Antibody variants against a DUF5615 domain-containing protein

Target, a DUF5615 domain-containing protein from the PVC group: MSEIRLYVDEDASEGAVIVALRARGIDVVTTAETGHLGVADADQLAWATEQERVLYTFNVRDFARLHGEYLSKGLRHCGIVVLPDQHCSTREKIRRVARFIRSKTAEDMSGHMEYL

Starting Fv, with heavy chain (HC) and light chain (LC) each numbered sequentially: VH: EVQLVESGGGLVQPGGSLRLSCAASGFIFSVKNMNWVRQAPGKGLEWVGEIKSRLYRGTTHYAESVKGRFTISRDDSKNSLYLQMNSLKTEDTAVYYCARQKELYDGSGNKLQFIDPWGQGTTVTVSS VL: DIVMTQTPLSLSVTPGQPASISCKSSQSLLSSNGNSRLNWVLQKPGQSPQRLIYEASNRFSGVPDRFSGSGSGTDFTLKISRVEAEDVGVYYCMQLYSNITFGQGTKLEIK

Co-folded model of the target and the binder:
Amino acid sequence: MSEIRLYVDEDASEGAVIVALRARGIDVVTTAETGHLGVADADQLAWATEQERVLYTFNVRDFARLHGEYLSKGLRHCGIVVLPDQHCSTREKIRRVARFIRSKTAEDMSGHMEYL
Amino acid sequence: EVQLVESGGGLVQPGGSLRLSCAASGFIFSVKNMNWVRQAPGKGLEWVGEIKSRLYRGTTHYAESVKGRFTISRDDSKNSLYLQMNSLKTEDTAVYYCARQKELYDGSGNKLQFIDPWGQGTTVTVSS
Amino acid sequence: DIVMTQTPLSLSVTPGQPASISCKSSQSLLSSNGNSRLNWVLQKPGQSPQRLIYEASNRFSGVPDRFSGSGSGTDFTLKISRVEAEDVGVYYCMQLYSNITFGQGTKLEIK
Repeated sequence: MSEIRLYVDEDASEGAVIVALRARGIDVVTTAETGHLGVADADQLAWATEQERVLYTFNVRDFARLHGEYLSKGLRHCGIVVLPDQHCSTREKIRRVARFIRSKTAEDMSGHMEYL
Repeated sequence: EVQLVESGGGLVQPGGSLRLSCAASGFIFSVKNMNWVRQAPGKGLEWVGEIKSRLYRGTTHYAESVKGRFTISRDDSKNSLYLQMNSLKTEDTAVYYCARQKELYDGSGNKLQFIDPWGQGTTVTVSS
Repeated sequence: DIVMTQTPLSLSVTPGQPASISCKSSQSLLSSNGNSRLNWVLQKPGQSPQRLIYEASNRFSGVPDRFSGSGSGTDFTLKISRVEAEDVGVYYCMQLYSNITFGQGTKLEIK
């Protein structure tokens, strides 16, 4: 049973959220830290998968479409977690992500998409 | 299992051309930077060049000894890396390895880099 | 290009005795996050290179703990606390700070 490791896309990588998640011992890497700004969503998901990380994003529509493409082609990713309400408070974002991390394993997320 | 398998080596005369292939499996090839490294008989390892993944727009870099004669390319749909060698010289005689450059990030965003795996190699002999 | 210089180029060791290999770079390999972009690889007779140490001091999984790497910036050392017969081969340091370059190699033999 492995703990979830996150890869956070550009729009979801709010500084206060990242700091708070790391303070809770959650393994987090952002697109800015990797130098992958401006990279297509498909390549972001492929990168996250190669790093065995769950991709955390606000972008429901684009990643739901990519998830569907993966399923139709028999491809596997390491998981997508989406926060549809990107305008909720920083405290609420931290609470939802932390709860999700406590409730799921990396194995649970393989090939799955979850909404927070 | 991660694997890299080189092919296309052989005997060629000076001034000739040869194309090497490297078939990749067990990982997502399209997001990995790839390298060619060679080893002349009885000599040490020598970097030949790299091709970056599409995250870095597929840019290439070459050792001075091969610049202008060798071209690295990739086909992500076939999980394949290529080395086109033109104007071959006897000093190009070597075993040619393909190698994957891997990046790991720790939970604080620090990057660690290494080469893993290496292929088994394919032998190029340039001789009259 | 960054020049990598290994010493010694050849090493003959009685089994059970320690061995030490030095690698120096012509410029610092230190990245902005404090890691040195230096790897060690071993090429056993008749084999392709295999990984030993990354980022100067980290052993890869499956590498015996008798191998240790140290150093930072420009000066690096690979140590084998107790040489075994299976350790025979050529050891290379390799920098990944820029375009990859290798040391000349150190051939380890059993005396």

All structures and reported effects came from computed predictions of the interface, not from measurement.

Candidate 1 carried HC L104Q and G107N. Leu104 had grazed target Gln51, and the Gly107 backbone had hydrogen-bonded to target Arg22. Predicted affinity was similar to that of the starting design, which remained the parent sequence. Gln104 stayed peripheral and Asn107 kept the bond, although HC Ile28, Arg100 and Tyr105 lost polar contacts. Asparagine, like glycine, suits tight turns, which may explain the tolerance.

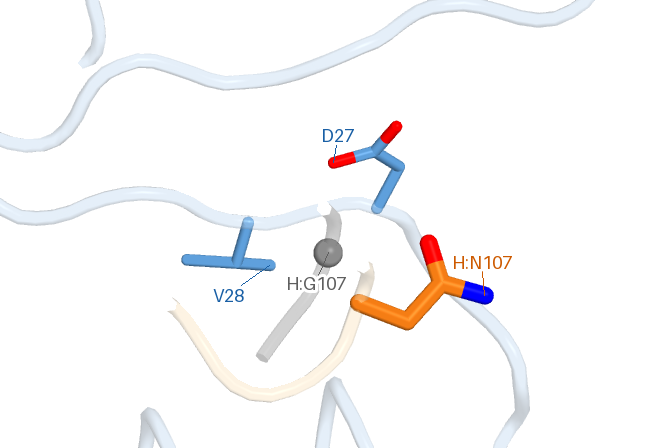
HC G107N near target Asp27 and Val28, with the old side chain gray, the new one orange and target residues blue. In every panel, a dashed line is a polar contact in that particular model; a bond that most other predictions lack is treated as absent in the text.

Candidate 2 carried LC F60A, at a CDR-L2 position with no consistent target contact. The modelled grip tightened, and this became the parent sequence. Ala60 made no lasting contact either, so the contacts did not explain the gain.

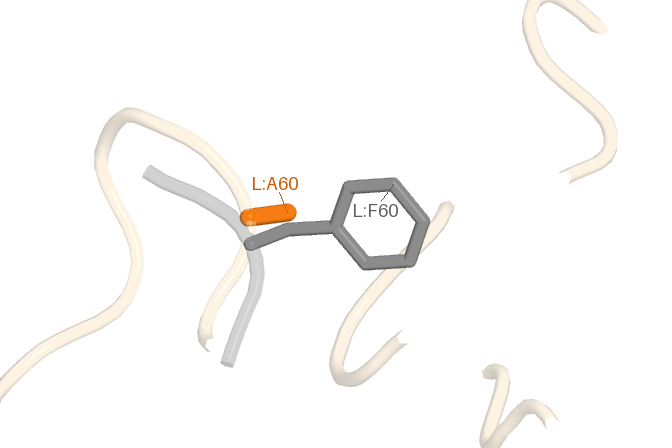
LC F60A, with no target residue near enough to draw.

Candidate 3 combined HC Y105I and S108Y in CDR-H3. Tyr105 had rested against target Val29, Thr34 and Trp47, its backbone bonded to Arg53, while Ser108 had brushed target Arg22 and Glu33. I read the prediction as a large loss for binding, and the parent sequence stayed. No reliable binding pose emerged. Removing the aromatic ring or adding bulk at 108 could have been responsible.

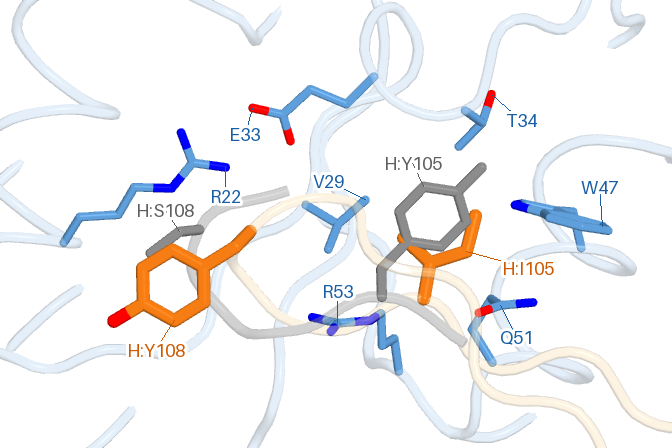
HC Y105I and S108Y with target Arg22, Val29, Glu33, Thr34, Trp47, Gln51 and Arg53.

Candidate 4 paired HC G107S with the reversion LC A60F. Gly107 had bonded to target Arg22, and Ala60 had lacked a stable contact. With these edits, the predicted hold loosened sharply, and neither was kept. Ser107 lay against target Asp27 instead, and the HC Tyr105 backbone gained a bond to target Gln51. Phe60, still without a contact, presumably undid the earlier gain, and serine may also have reshaped the loop.

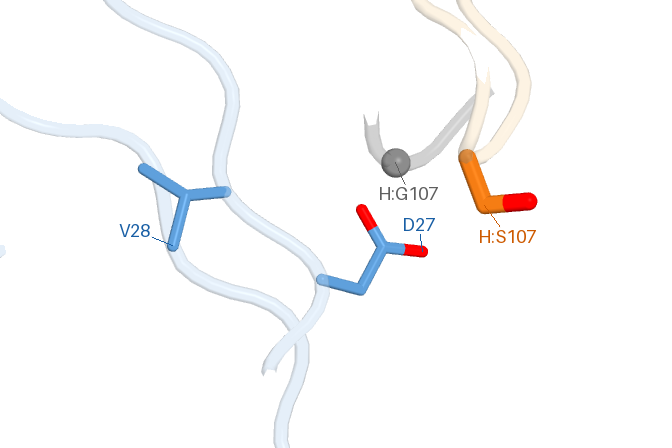
HC G107S beside target Asp27 and Val28.

Candidate 5 carried HC I28T and G107S. Ile28, in CDR-H1, had leaned on target Ala46, Thr49 and Glu50, and Gly107 had bonded to target Arg22. Compared with the parent sequence, its computed binding was judged far worse, and it was dropped. The complex could not be modelled with confidence. Threonine offers the target helix less nonpolar surface, but serine at 107 was also a suspect.

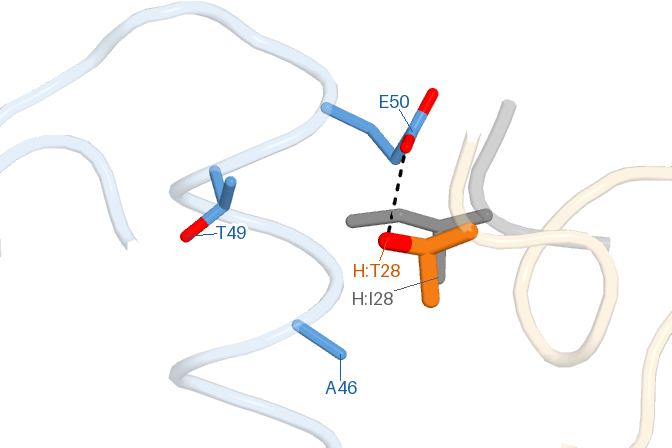
HC I28T beside target Ala46, Thr49 and Glu50.

Candidate 6 introduced HC S30M and S108R. Ser30 had made no regular contact, and Ser108 had skimmed target Arg22 and Glu33. Predicted affinity was higher, and both edits entered the parent sequence. Met30 just reached target Asp43 and Ala46, while Arg108 lightly met target Arg22, Val28 and Glu33. Longer side chains may have covered more of the rim, though neither edit could be credited alone.

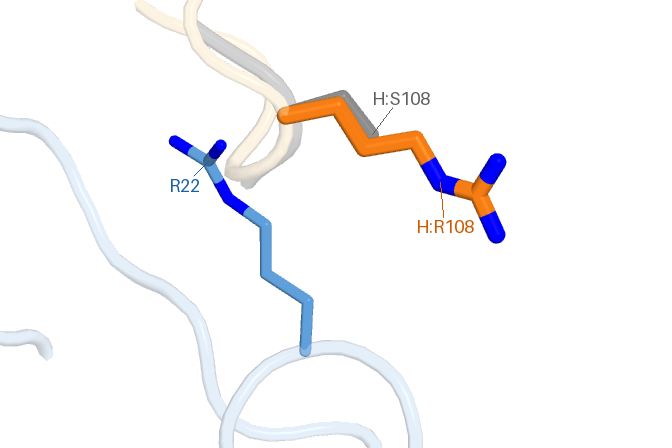
HC S108R near target Arg22.

Candidate 7 carried HC K102D and Q113L in CDR-H3. Lys102 had formed a salt bridge with target Glu50, whereas Gln113 had no persistent target partner. The modelled grip tightened, and both edits were carried forward. Asp102 now sat near the like-charged target Glu50, Leu113 gained no partner, and HC Tyr105 and Gly107 lost their backbone bonds to the target. These contacts did not account for the improvement.

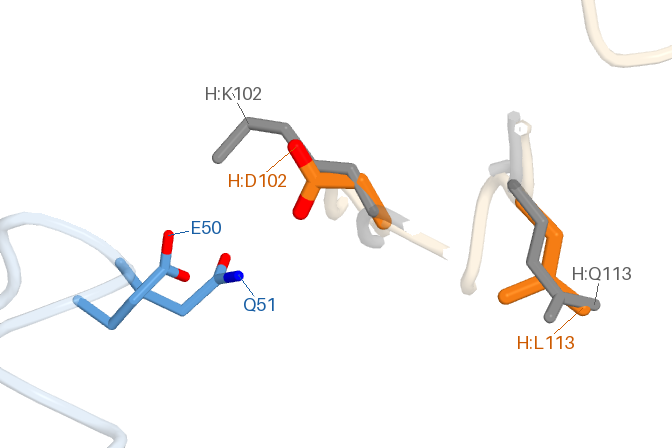
HC K102D and Q113L with target Glu50 and Gln51.

Candidate 8 was HC V31W. Valine had nestled against target Ala46, Trp47 and Glu50. As I saw it, this was a large predicted loss for binding, and valine stayed. Trp31 lay against target Val39, Asp43 and Trp47, while HC Ile28, Lys32 and Arg54 each lost some packing. The large ring probably displaced the binder, a cost that new backbone bonds from HC Gly107 did not repay.

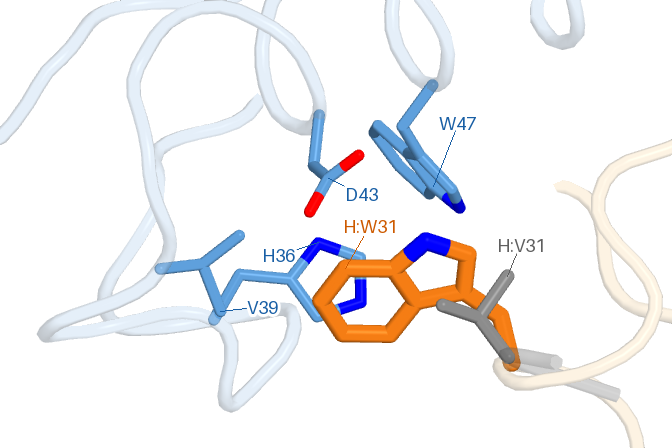
HC V31W, with the old binder laid onto the new pose, near target His36, Val39, Asp43 and Trp47.

Candidate 9 combined HC V31M and G107H. Val31 had contacted target Ala46, Trp47 and Glu50, and Gly107 had grazed target Arg22 and Ile26 through Val28. With this pair, the expected hold loosened, and the parent sequence stood. Met31 kept valine's partners, His107 brushed only target Arg22, and HC Leu55, Tyr56 and Glu103 lost contacts. Added bulk at either position may have nudged neighbouring loops.

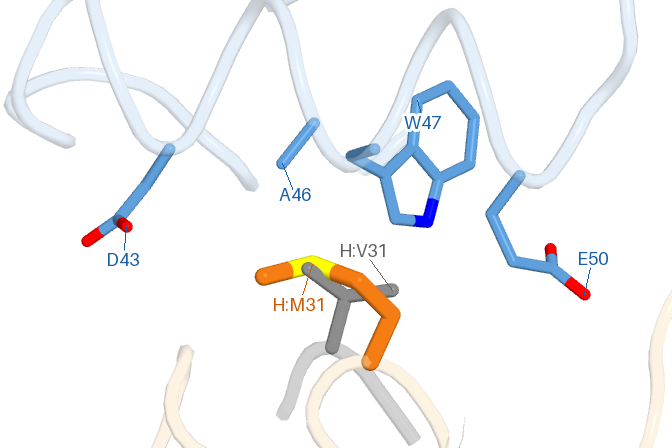
HC V31M with target Asp43, Ala46, Trp47 and Glu50.

Candidate 10 was HC I28L. In the parent sequence, isoleucine had rested on target Thr49 and Glu50. The variant's predicted binding was judged worse, and it was set aside. Leu28 kept target Glu50 but traded Thr49 for Ala46. Since the two side chains are isomers, shape probably mattered as well as hydrophobicity.

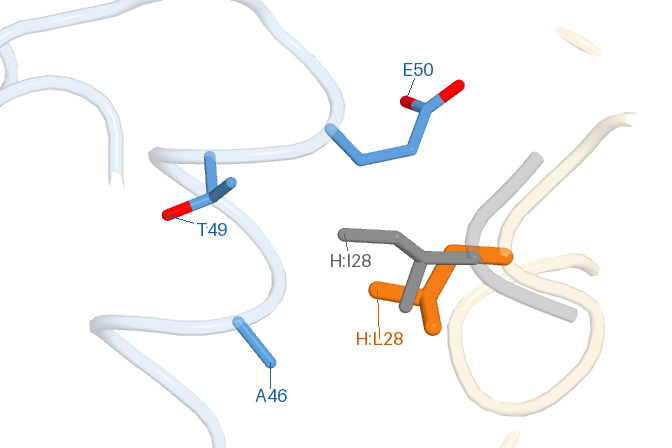
HC I28L beside target Ala46, Thr49 and Glu50.

Candidate 11 was HC Y105L, replacing the ring that had covered target Val29, Thr34 and Trp47. Computed affinity was much lower, so tyrosine was retained. Leu105 touched the same residues, and new backbone bonds appeared, including its own to target Arg53. The contacts alone did not explain the drop, but a flat aromatic ring may fit this patch better than branched leucine or isoleucine.

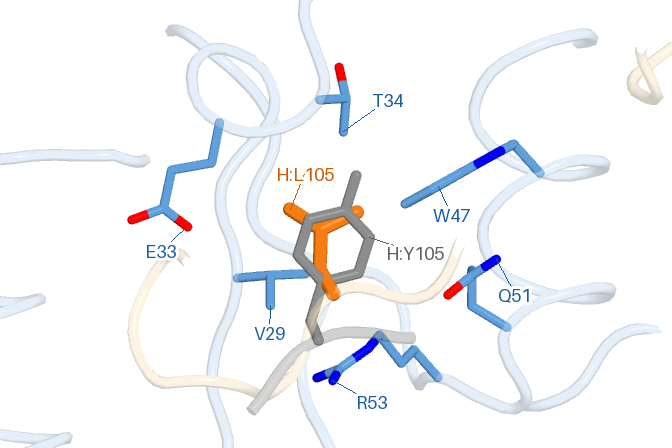
HC Y105L among target Val29, Glu33, Thr34, Trp47, Gln51 and Arg53.

Candidate 12 was HC L55S in CDR-H2. Leucine had sat against target His36, Val39, Asp43 and Trp47. The predicted grip loosened, and the edit was discarded. Ser55 retained only target Val39, probably being too small and polar to cover this partly hydrophobic surface.

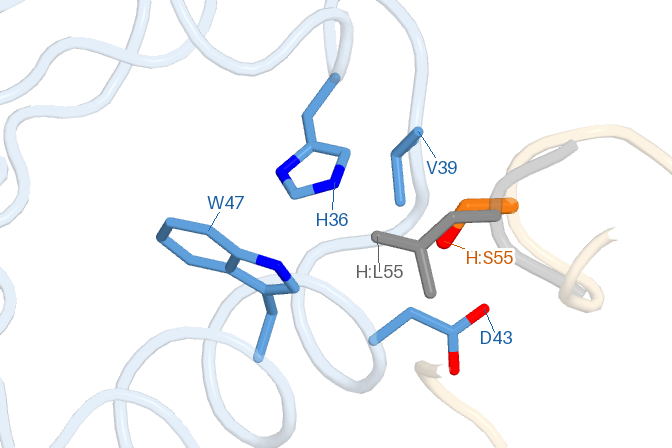
HC L55S with target His36, Val39, Asp43 and Trp47.

Candidate 13 carried HC V31A and K32H. Val31 had met target Ala46, Trp47 and Glu50, and Lys32 had formed a salt bridge with that glutamate. I took the modelled result as a large loss for binding, and neither edit was kept. Ala31 no longer reached target Ala46, and His32 replaced the salt bridge with a hydrogen bond. Reduced packing, weaker charge pairing or both probably outweighed contacts gained elsewhere.

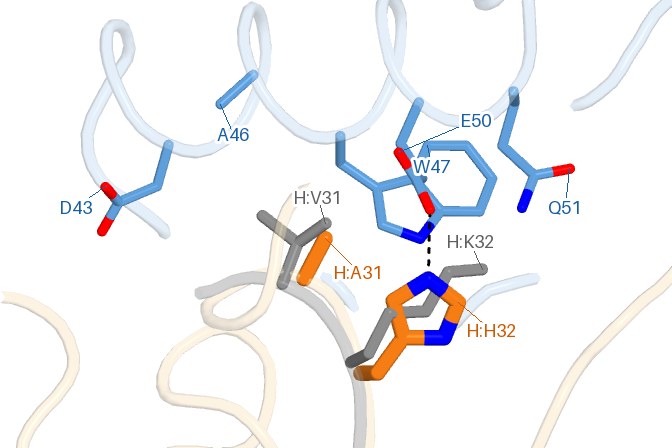
HC V31A and K32H near target Asp43, Ala46, Trp47, Glu50 and Gln51.

Candidate 14 combined HC R108Q and G109N. Both old residues had lightly touched target Arg22, Val28 and Glu33. With these edits, the computed hold loosened greatly, and the parent sequence stayed. Gln108 grazed target Arg22, Ile26 and Val28, Asn109 pressed against target Glu33, and HC Tyr105 and Gly107 regained backbone bonds. The contacts gave no clear cause, though losing arginine's charge or glycine's flexibility was plausible.

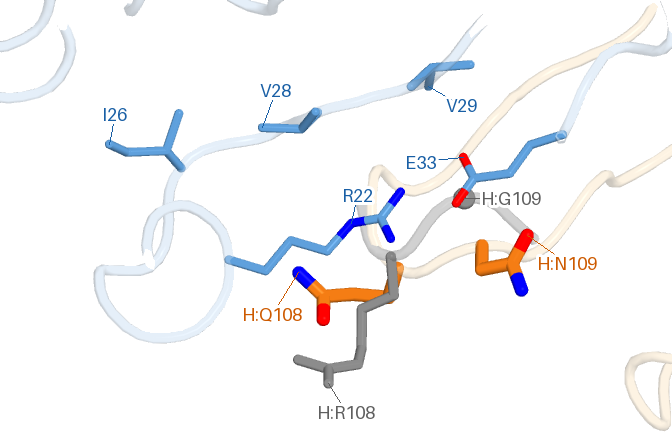
HC R108Q and G109N with target Arg22, Ile26, Val28, Val29 and Glu33.

The best design overall was candidate 7, which carried LC F60A and HC S30M, K102D, S108R and Q113L. It had a confidently modelled interface and was predicted to bind far better than the start.

Final sequence: VH: EVQLVESGGGLVQPGGSLRLSCAASGFIFMVKNMNWVRQAPGKGLEWVGEIKSRLYRGTTHYAESVKGRFTISRDDSKNSLYLQMNSLKTEDTAVYYCARQDELYDGRGNKLLFIDPWGQGTTVTVSS VL: DIVMTQTPLSLSVTPGQPASISCKSSQSLLSSNGNSRLNWVLQKPGQSPQRLIYEASNRASGVPDRFSGSGSGTDFTLKISRVEAEDVGVYYCMQLYSNITFGQGTKLEIK

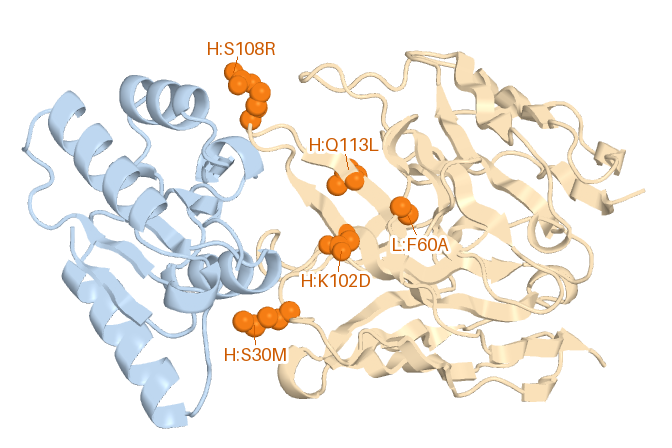
The final complex, with the target pale blue, the binder pale orange and side chains that differ from the start as orange spheres.

The predictions favored an HC interface built around the target helix bearing Asp43, Trp47 and Glu50. Single edits supported isoleucine at HC 28, compact valine at 31, hydrophobic leucine at 55 and aromatic tyrosine at 105. Positive HC Lys32 and Arg54 paired with target Glu50 and Asp43, and HC Tyr56 and Glu103 supplied hydrogen bonds, although none of these was tested alone.

The predicted gains came from outside that packed core, through alanine at LC 60 and the HC pairs Met30 with Arg108 and Asp102 with Leu113. The changes to avoid were a bulky ring at HC 31, altered branching at 28, a small polar residue at 55 and an aliphatic one at 105. Paired edits suggested, less firmly, keeping glycine at HC 109 and glycine or asparagine at 107. Extra backbone hydrogen bonds did not rescue predicted binding when a well-fitting core side chain was replaced.